Substitutions in a minibinder against a BFN domain-containing protein

The target is a BFN domain-containing protein: MVQMKVRGLLFDPRGNMYIVVLEDDTRTLPIWVGIPEANAIALELEKVLTPRPMTHDLIRNILESLNVSVQKIVVNDLRDNTYFATITLGRNGESVEVDSRPSDAIALALRTASPIYVDEVVLRMQSIESLDEWLKNVKPEDFGKSNA

The starting binder is: GISFRGMSPKELALVIKLYRAGTDIIDKYDIDADAVSEAFQRAFRKLFKKYPRAARVLREMLREYARRRRQ

Every structure and binding effect described here is computed rather than measured.

Is this binder improved by V36->F? V36, in its second helix, rests against target F143.

Result: It appears not; predicted binding worsens greatly, and no reliable complex emerges. The ring may be too large for the space valine fills.

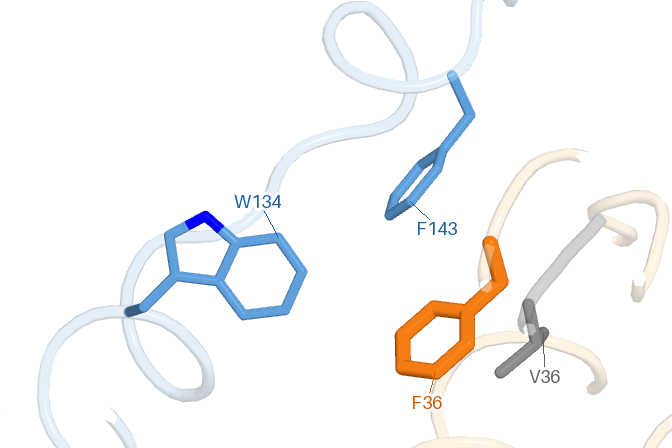
V36->F, with the old side chain gray, the new one orange, and target W134 and F143 blue. The close-ups each come from a single predicted structure, whose polar contacts are dashed; a bond that most other predictions lack is treated as absent in the text.

Is A13->Y harmful or helpful to the complex? A13, in the binder's first helix, touches target P30.

Result: Helpful, by prediction, and this variant becomes the running best. Y13 lies against target Q126, S127, I128 and L131 and hydrogen-bonds to D132. Its ring probably covers surface beyond alanine's reach, while its hydroxyl suits the acidic partner. Binder K17 gives up its salt bridge to target D132 but gains contact with T26 and L135.

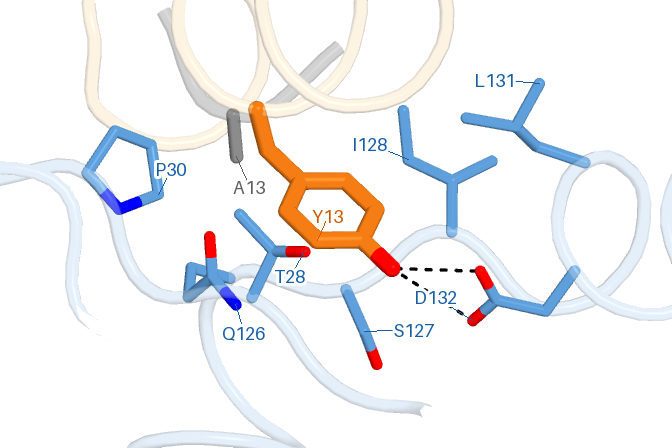
A13->Y with target P30, Q126, I128, L131 and D132.

Briefly, what does K10->F do to binding? The binder's first-helix K10 touches target Q126 and hydrogen-bonds to the backbone of M125 and S127.

Result: It severely impairs predicted binding, leaving the binder's placement uncertain. A likely reason is that a phenyl ring cannot donate those hydrogen bonds.

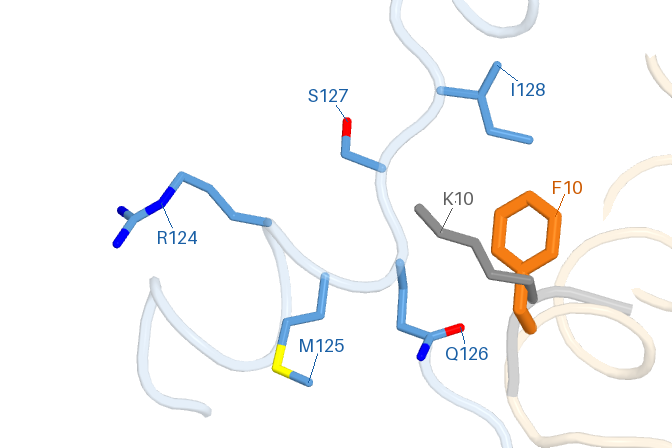
K10->F with target M125, Q126 and S127.

Is the binder improved by Y13->N, which replaces the ring lying along target Q126 to I128 and L131 and bonding to D132?

Result: It appears not; modelled binding worsens. N13 touches target P30 and Q126 and hydrogen-bonds to the Q126 backbone, but seems too short to reach L131 and D132.

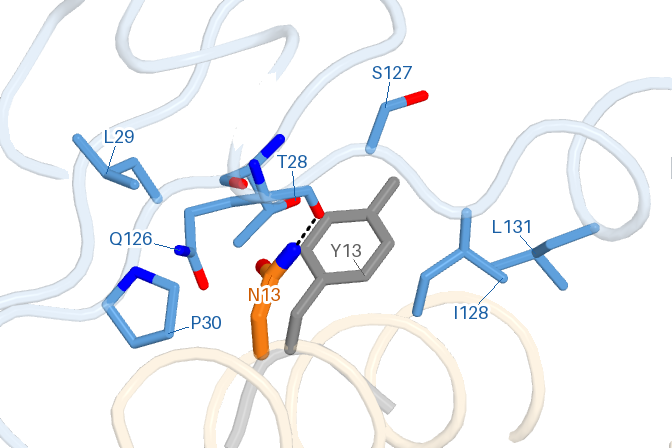
Y13->N with target P30, Q126, I128 and L131.

Is P9->E + I31->V harmful or helpful? The binder's first-helix P9 meets target L78 and N81, and its loop residue I31 meets target F143.

Result: Very harmful in the prediction, which finds no dependable binding arrangement. A charge beside target L78 or reduced cover of F143 could be responsible, but the effects cannot be separated.

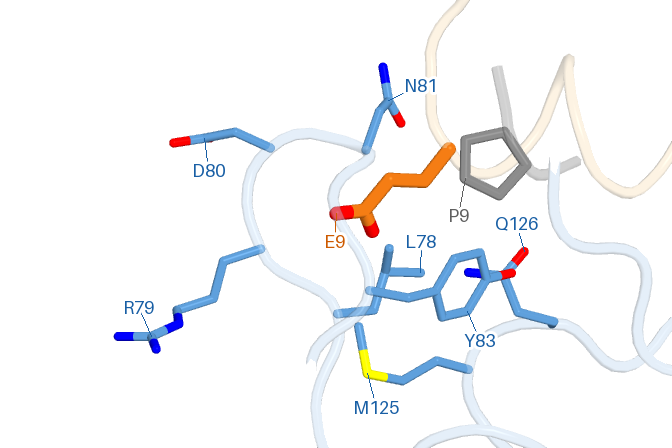
P9->E with target L78, N81 and Y83.

In short, how does A21->W affect binding? A21, in the binder's first helix, touches target L135.

Result: It impairs computed binding. W21 keeps target L135 and adds V138, so the contacts do not explain the decline.

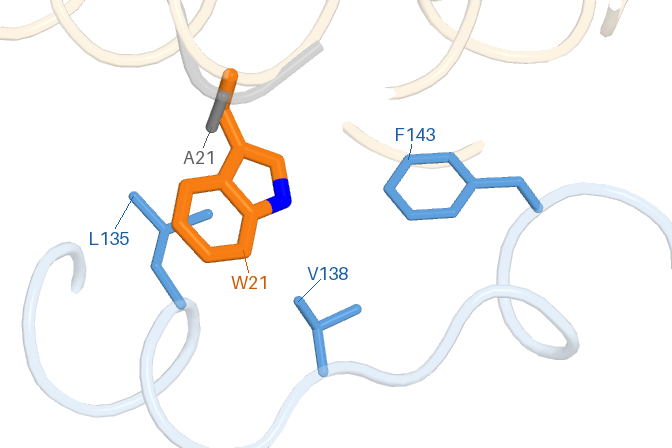
A21->W with target L135, V138 and F143.

Is the binder improved by F4->L + Y29->V, both in its loops? F4 touches target D12, I19 and W32, with a backbone hydrogen bond to D12, while Y29 rests on target P140.

Result: It appears so; predicted binding improves, and both join Y13 in the running best. L4 keeps target D12 and I19 but leaves W32, and V29 only grazes target P140, E141, F143 and G144. Binder R5 gains contact with target M17. Smaller side chains may let the binder settle better, though neither substitution can be credited alone.

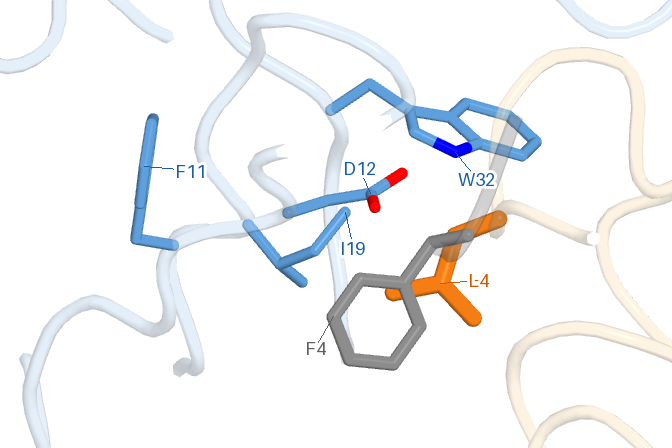
F4->L with target D12, I19 and W32.

Does R20->I harm or help the complex? The binder's first-helix R20 forms a salt bridge with target E23 but also lies against the like-charged R7.

Result: Neither; the prediction is roughly neutral, and R20 stays. I20 still touches target R7. Losing an attraction and a repulsion together may leave little net change.

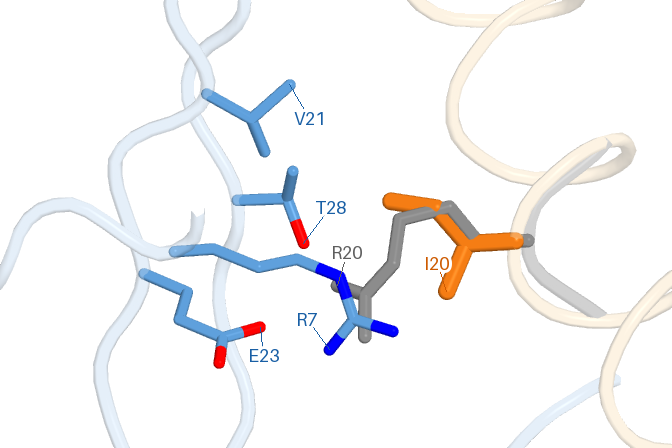
R20->I with target R7, V21 and E23.

What does K10->M mean for binding? Binder K10 now touches target Q126 and hydrogen-bonds to the S127 backbone.

Result: It sharply impairs predicted binding, and the binder finds no convincing position. Methionine is long and flexible like lysine, so this and the phenylalanine variant suggest that the charged, hydrogen-bonding tip is what matters.

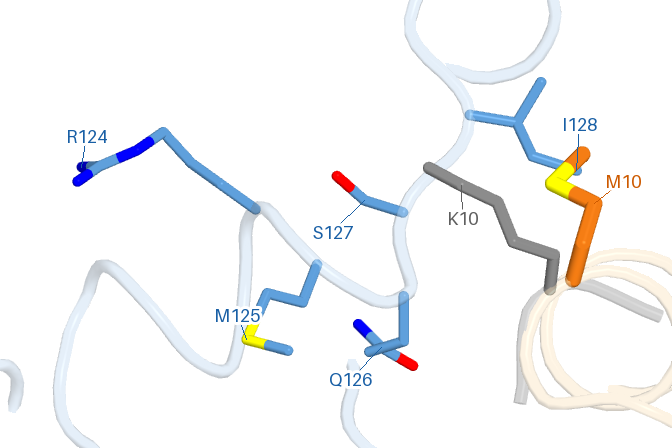
K10->M laid onto the earlier design's pose, with target M125, Q126 and S127.

Is the binder improved by K28->I + L47->F? Its first-helix K28 touches target P140, and its third-helix L47 touches target I128.

Result: It appears not; computed binding worsens. Each new residue keeps its predecessor's partner, so the contacts reveal neither the cause nor the substitution responsible.

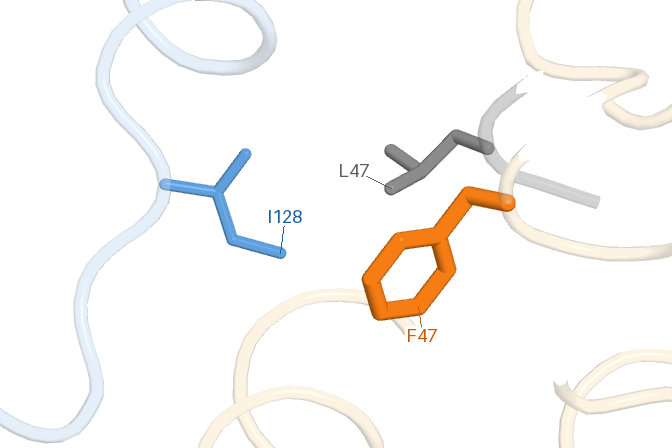
L47->F with target I128.

Is Y13->H + R20->D harmful or helpful? Binder Y13 now touches target T28, Q126 to I128, L131 and D132, while binder R20 sits against target R7 and pairs with E23.

Result: Strongly harmful as modelled, with no trustworthy complex. Histidine may fall short of target D132, and aspartate may repel target E23; either or both could matter.

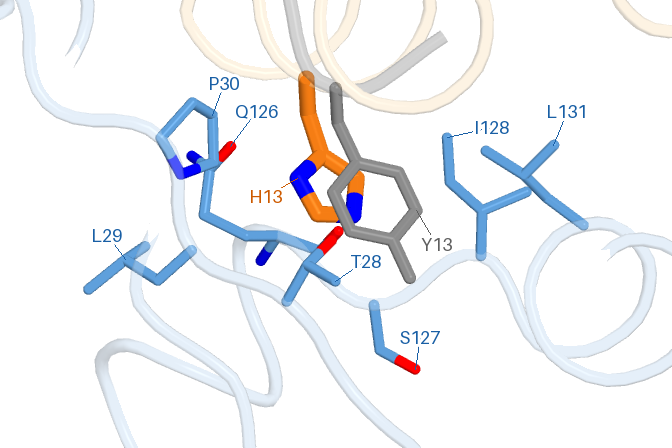
Y13->H with target T28, Q126, I128 and L131.

Briefly, how does binding respond to R5->L? The binder's loop residue R5 touches target G15 and M17 and hydrogen-bonds to the G15 backbone.

Result: Predicted binding drops steeply, and the docking becomes uncertain. Leucine's side chain cannot bond to a backbone carbonyl, which may leave this loop poorly anchored.

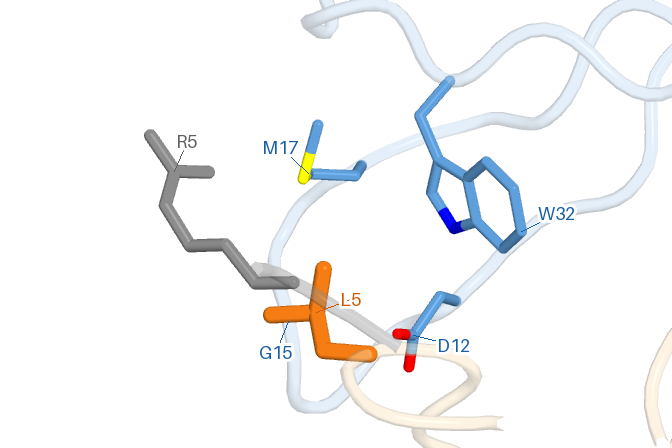
R5->L with target D12, G15 and M17.

Is the binder improved by P9->R, replacing the proline that sits against target L78 and N81?

Result: It appears not; modelled binding is far worse, with no well-defined complex. The compact proline may fit this patch and steady the start of the helix in a way that a long, charged residue cannot.

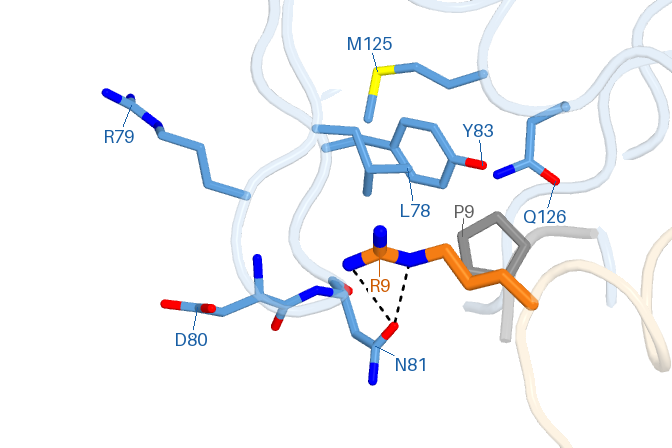
P9->R with target L78, N81 and Y83.

Does Y13->Q harm or help? The binder's tyrosine spans target T28, Q126 to I128 and L131, and hydrogen-bonds to D132.

Result: It harms predicted binding greatly, and no reliable placement remains. As with asparagine, an amide seems a poor stand-in for the ring, though why glutamine costs more is unclear.

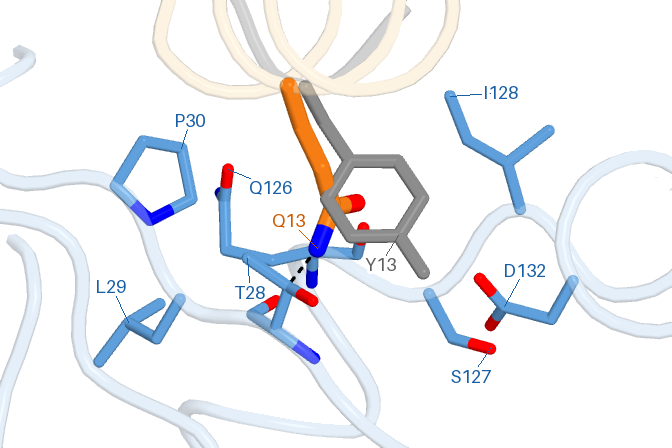
Y13->Q with target T28, Q126, I128 and D132.

What does R5->S + Y13->L do to binding? Binder R5 contacts target G15 and M17, and binder Y13 covers the target patch around I128, L131 and D132.

Result: It badly impairs computed binding, leaving the complex unresolved. Serine lacks arginine's reach and leucine lacks tyrosine's hydroxyl, so hydrogen bonds may be lost at both sites.

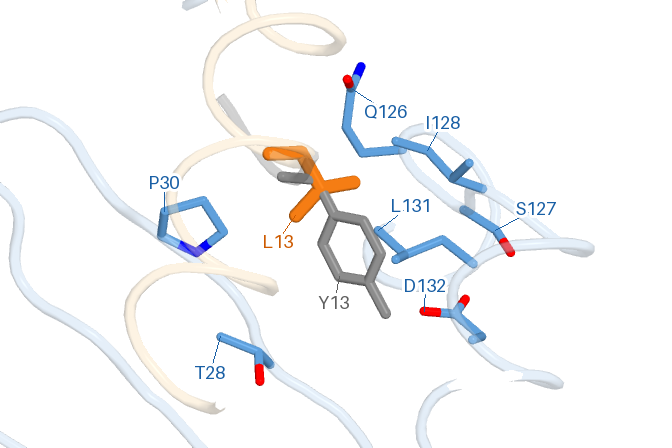
Y13->L with target Q126, I128, L131 and D132.

Is the binder improved by L14->M + K17->Y, both in its first helix? L14 touches target L131, while K17 touches target T28, L131 and L135 and again forms a salt bridge with D132.

Result: It appears not; predicted binding worsens sharply, without a credible bound position. Losing the salt bridge is a plausible cause, but methionine may contribute.

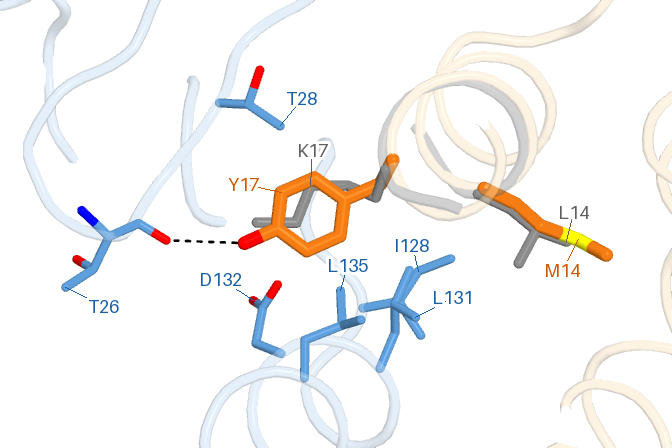
L14->M + K17->Y with target T28, L131, D132 and L135.

Is F44->H harmful or helpful to the complex? F44, in a binder loop, lies against target L131 and W134.

Result: Helpful, as computed, and H44 enters the running best. It touches the same target residues with a smaller, more polar ring; the contacts alone do not explain the gain.

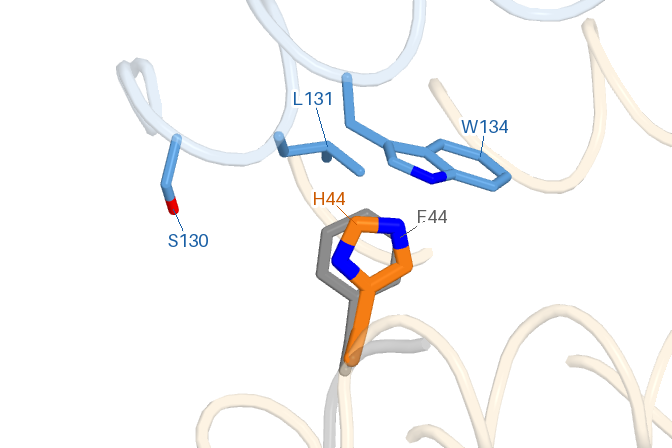
F44->H with target S130, L131 and W134.

In brief, how does L12->Y affect binding? The binder's first-helix L12 nestles among target I19, P30 and W32.

Result: It greatly impairs predicted binding. Y12 keeps target I19 and W32 but trades P30 for M17, while binder R5 and Y13 lose their packing against target G15 and T28, respectively. The larger, more polar side chain may fit this hydrophobic patch poorly and disturb other contacts.

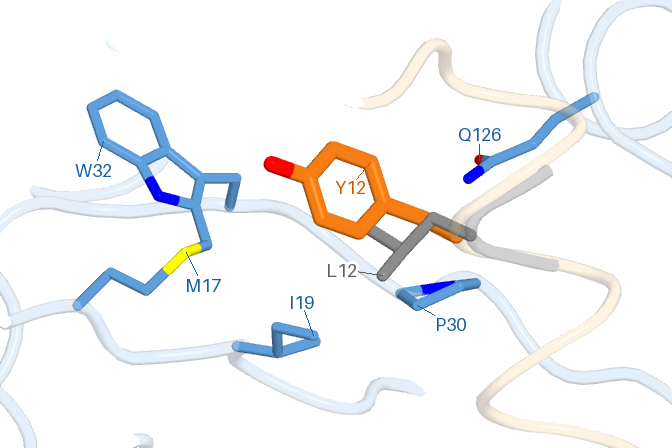
L12->Y with target M17, I19, P30 and W32.

Is the binder improved by L14->Q + A43->N? Its L14 touches target L131, and its second-helix A43 touches target W134.

Result: It appears not; modelled binding is much worse, and the binder cannot be placed with confidence. Both substitutions bring amides to hydrophobic surfaces, where shedding water is probably costly, but their separate effects are unknown.

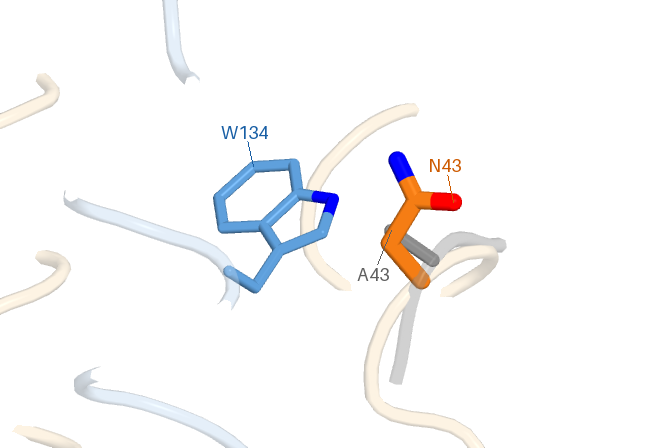
A43->N laid onto the earlier design's pose, with target W134.

The best design overall carries F4->L + A13->Y + Y29->V + F44->H. It is predicted to bind far better than the starting binder, through a confidently modelled interface.

Its sequence is: GISLRGMSPKELYLVIKLYRAGTDIIDKVDIDADAVSEAFQRAHRKLFKKYPRAARVLREMLREYARRRRQ

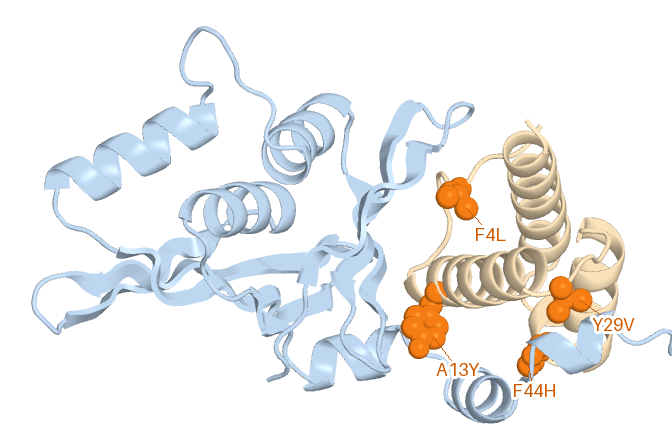
The whole final complex, with the target pale blue, the binder pale orange, and side chains that differ from the start as orange spheres.

So what does this target want from a binder? The predictions favor a first helix with tyrosine at position 13, its ring along target Q126 to I128 and L131 and its hydroxyl bonded to D132. They favor long, positively charged hydrogen-bond donors at binder R5 and K10, reaching the target backbone at G15 and S127. They also favor a compact proline at binder position 9, against target L78 and N81, and leucine at 12, among target I19, P30 and W32.

Histidine is preferred over phenylalanine at binder position 44, beside target L131 and W134, and the smaller binder residues L4 and V29 are favored as a pair. Binder L14 and A43 supply nonpolar contacts and K17 a salt bridge to target D132; these seem worth keeping, although the evidence comes only from paired substitutions. Binder position 20 accepts arginine or isoleucine about equally.

The predictions argue against large aromatic side chains at binder positions 12, 21 and 36, hydrophobic replacements at 5 and 10, arginine and perhaps any charge at 9, and giving up the tyrosine at 13.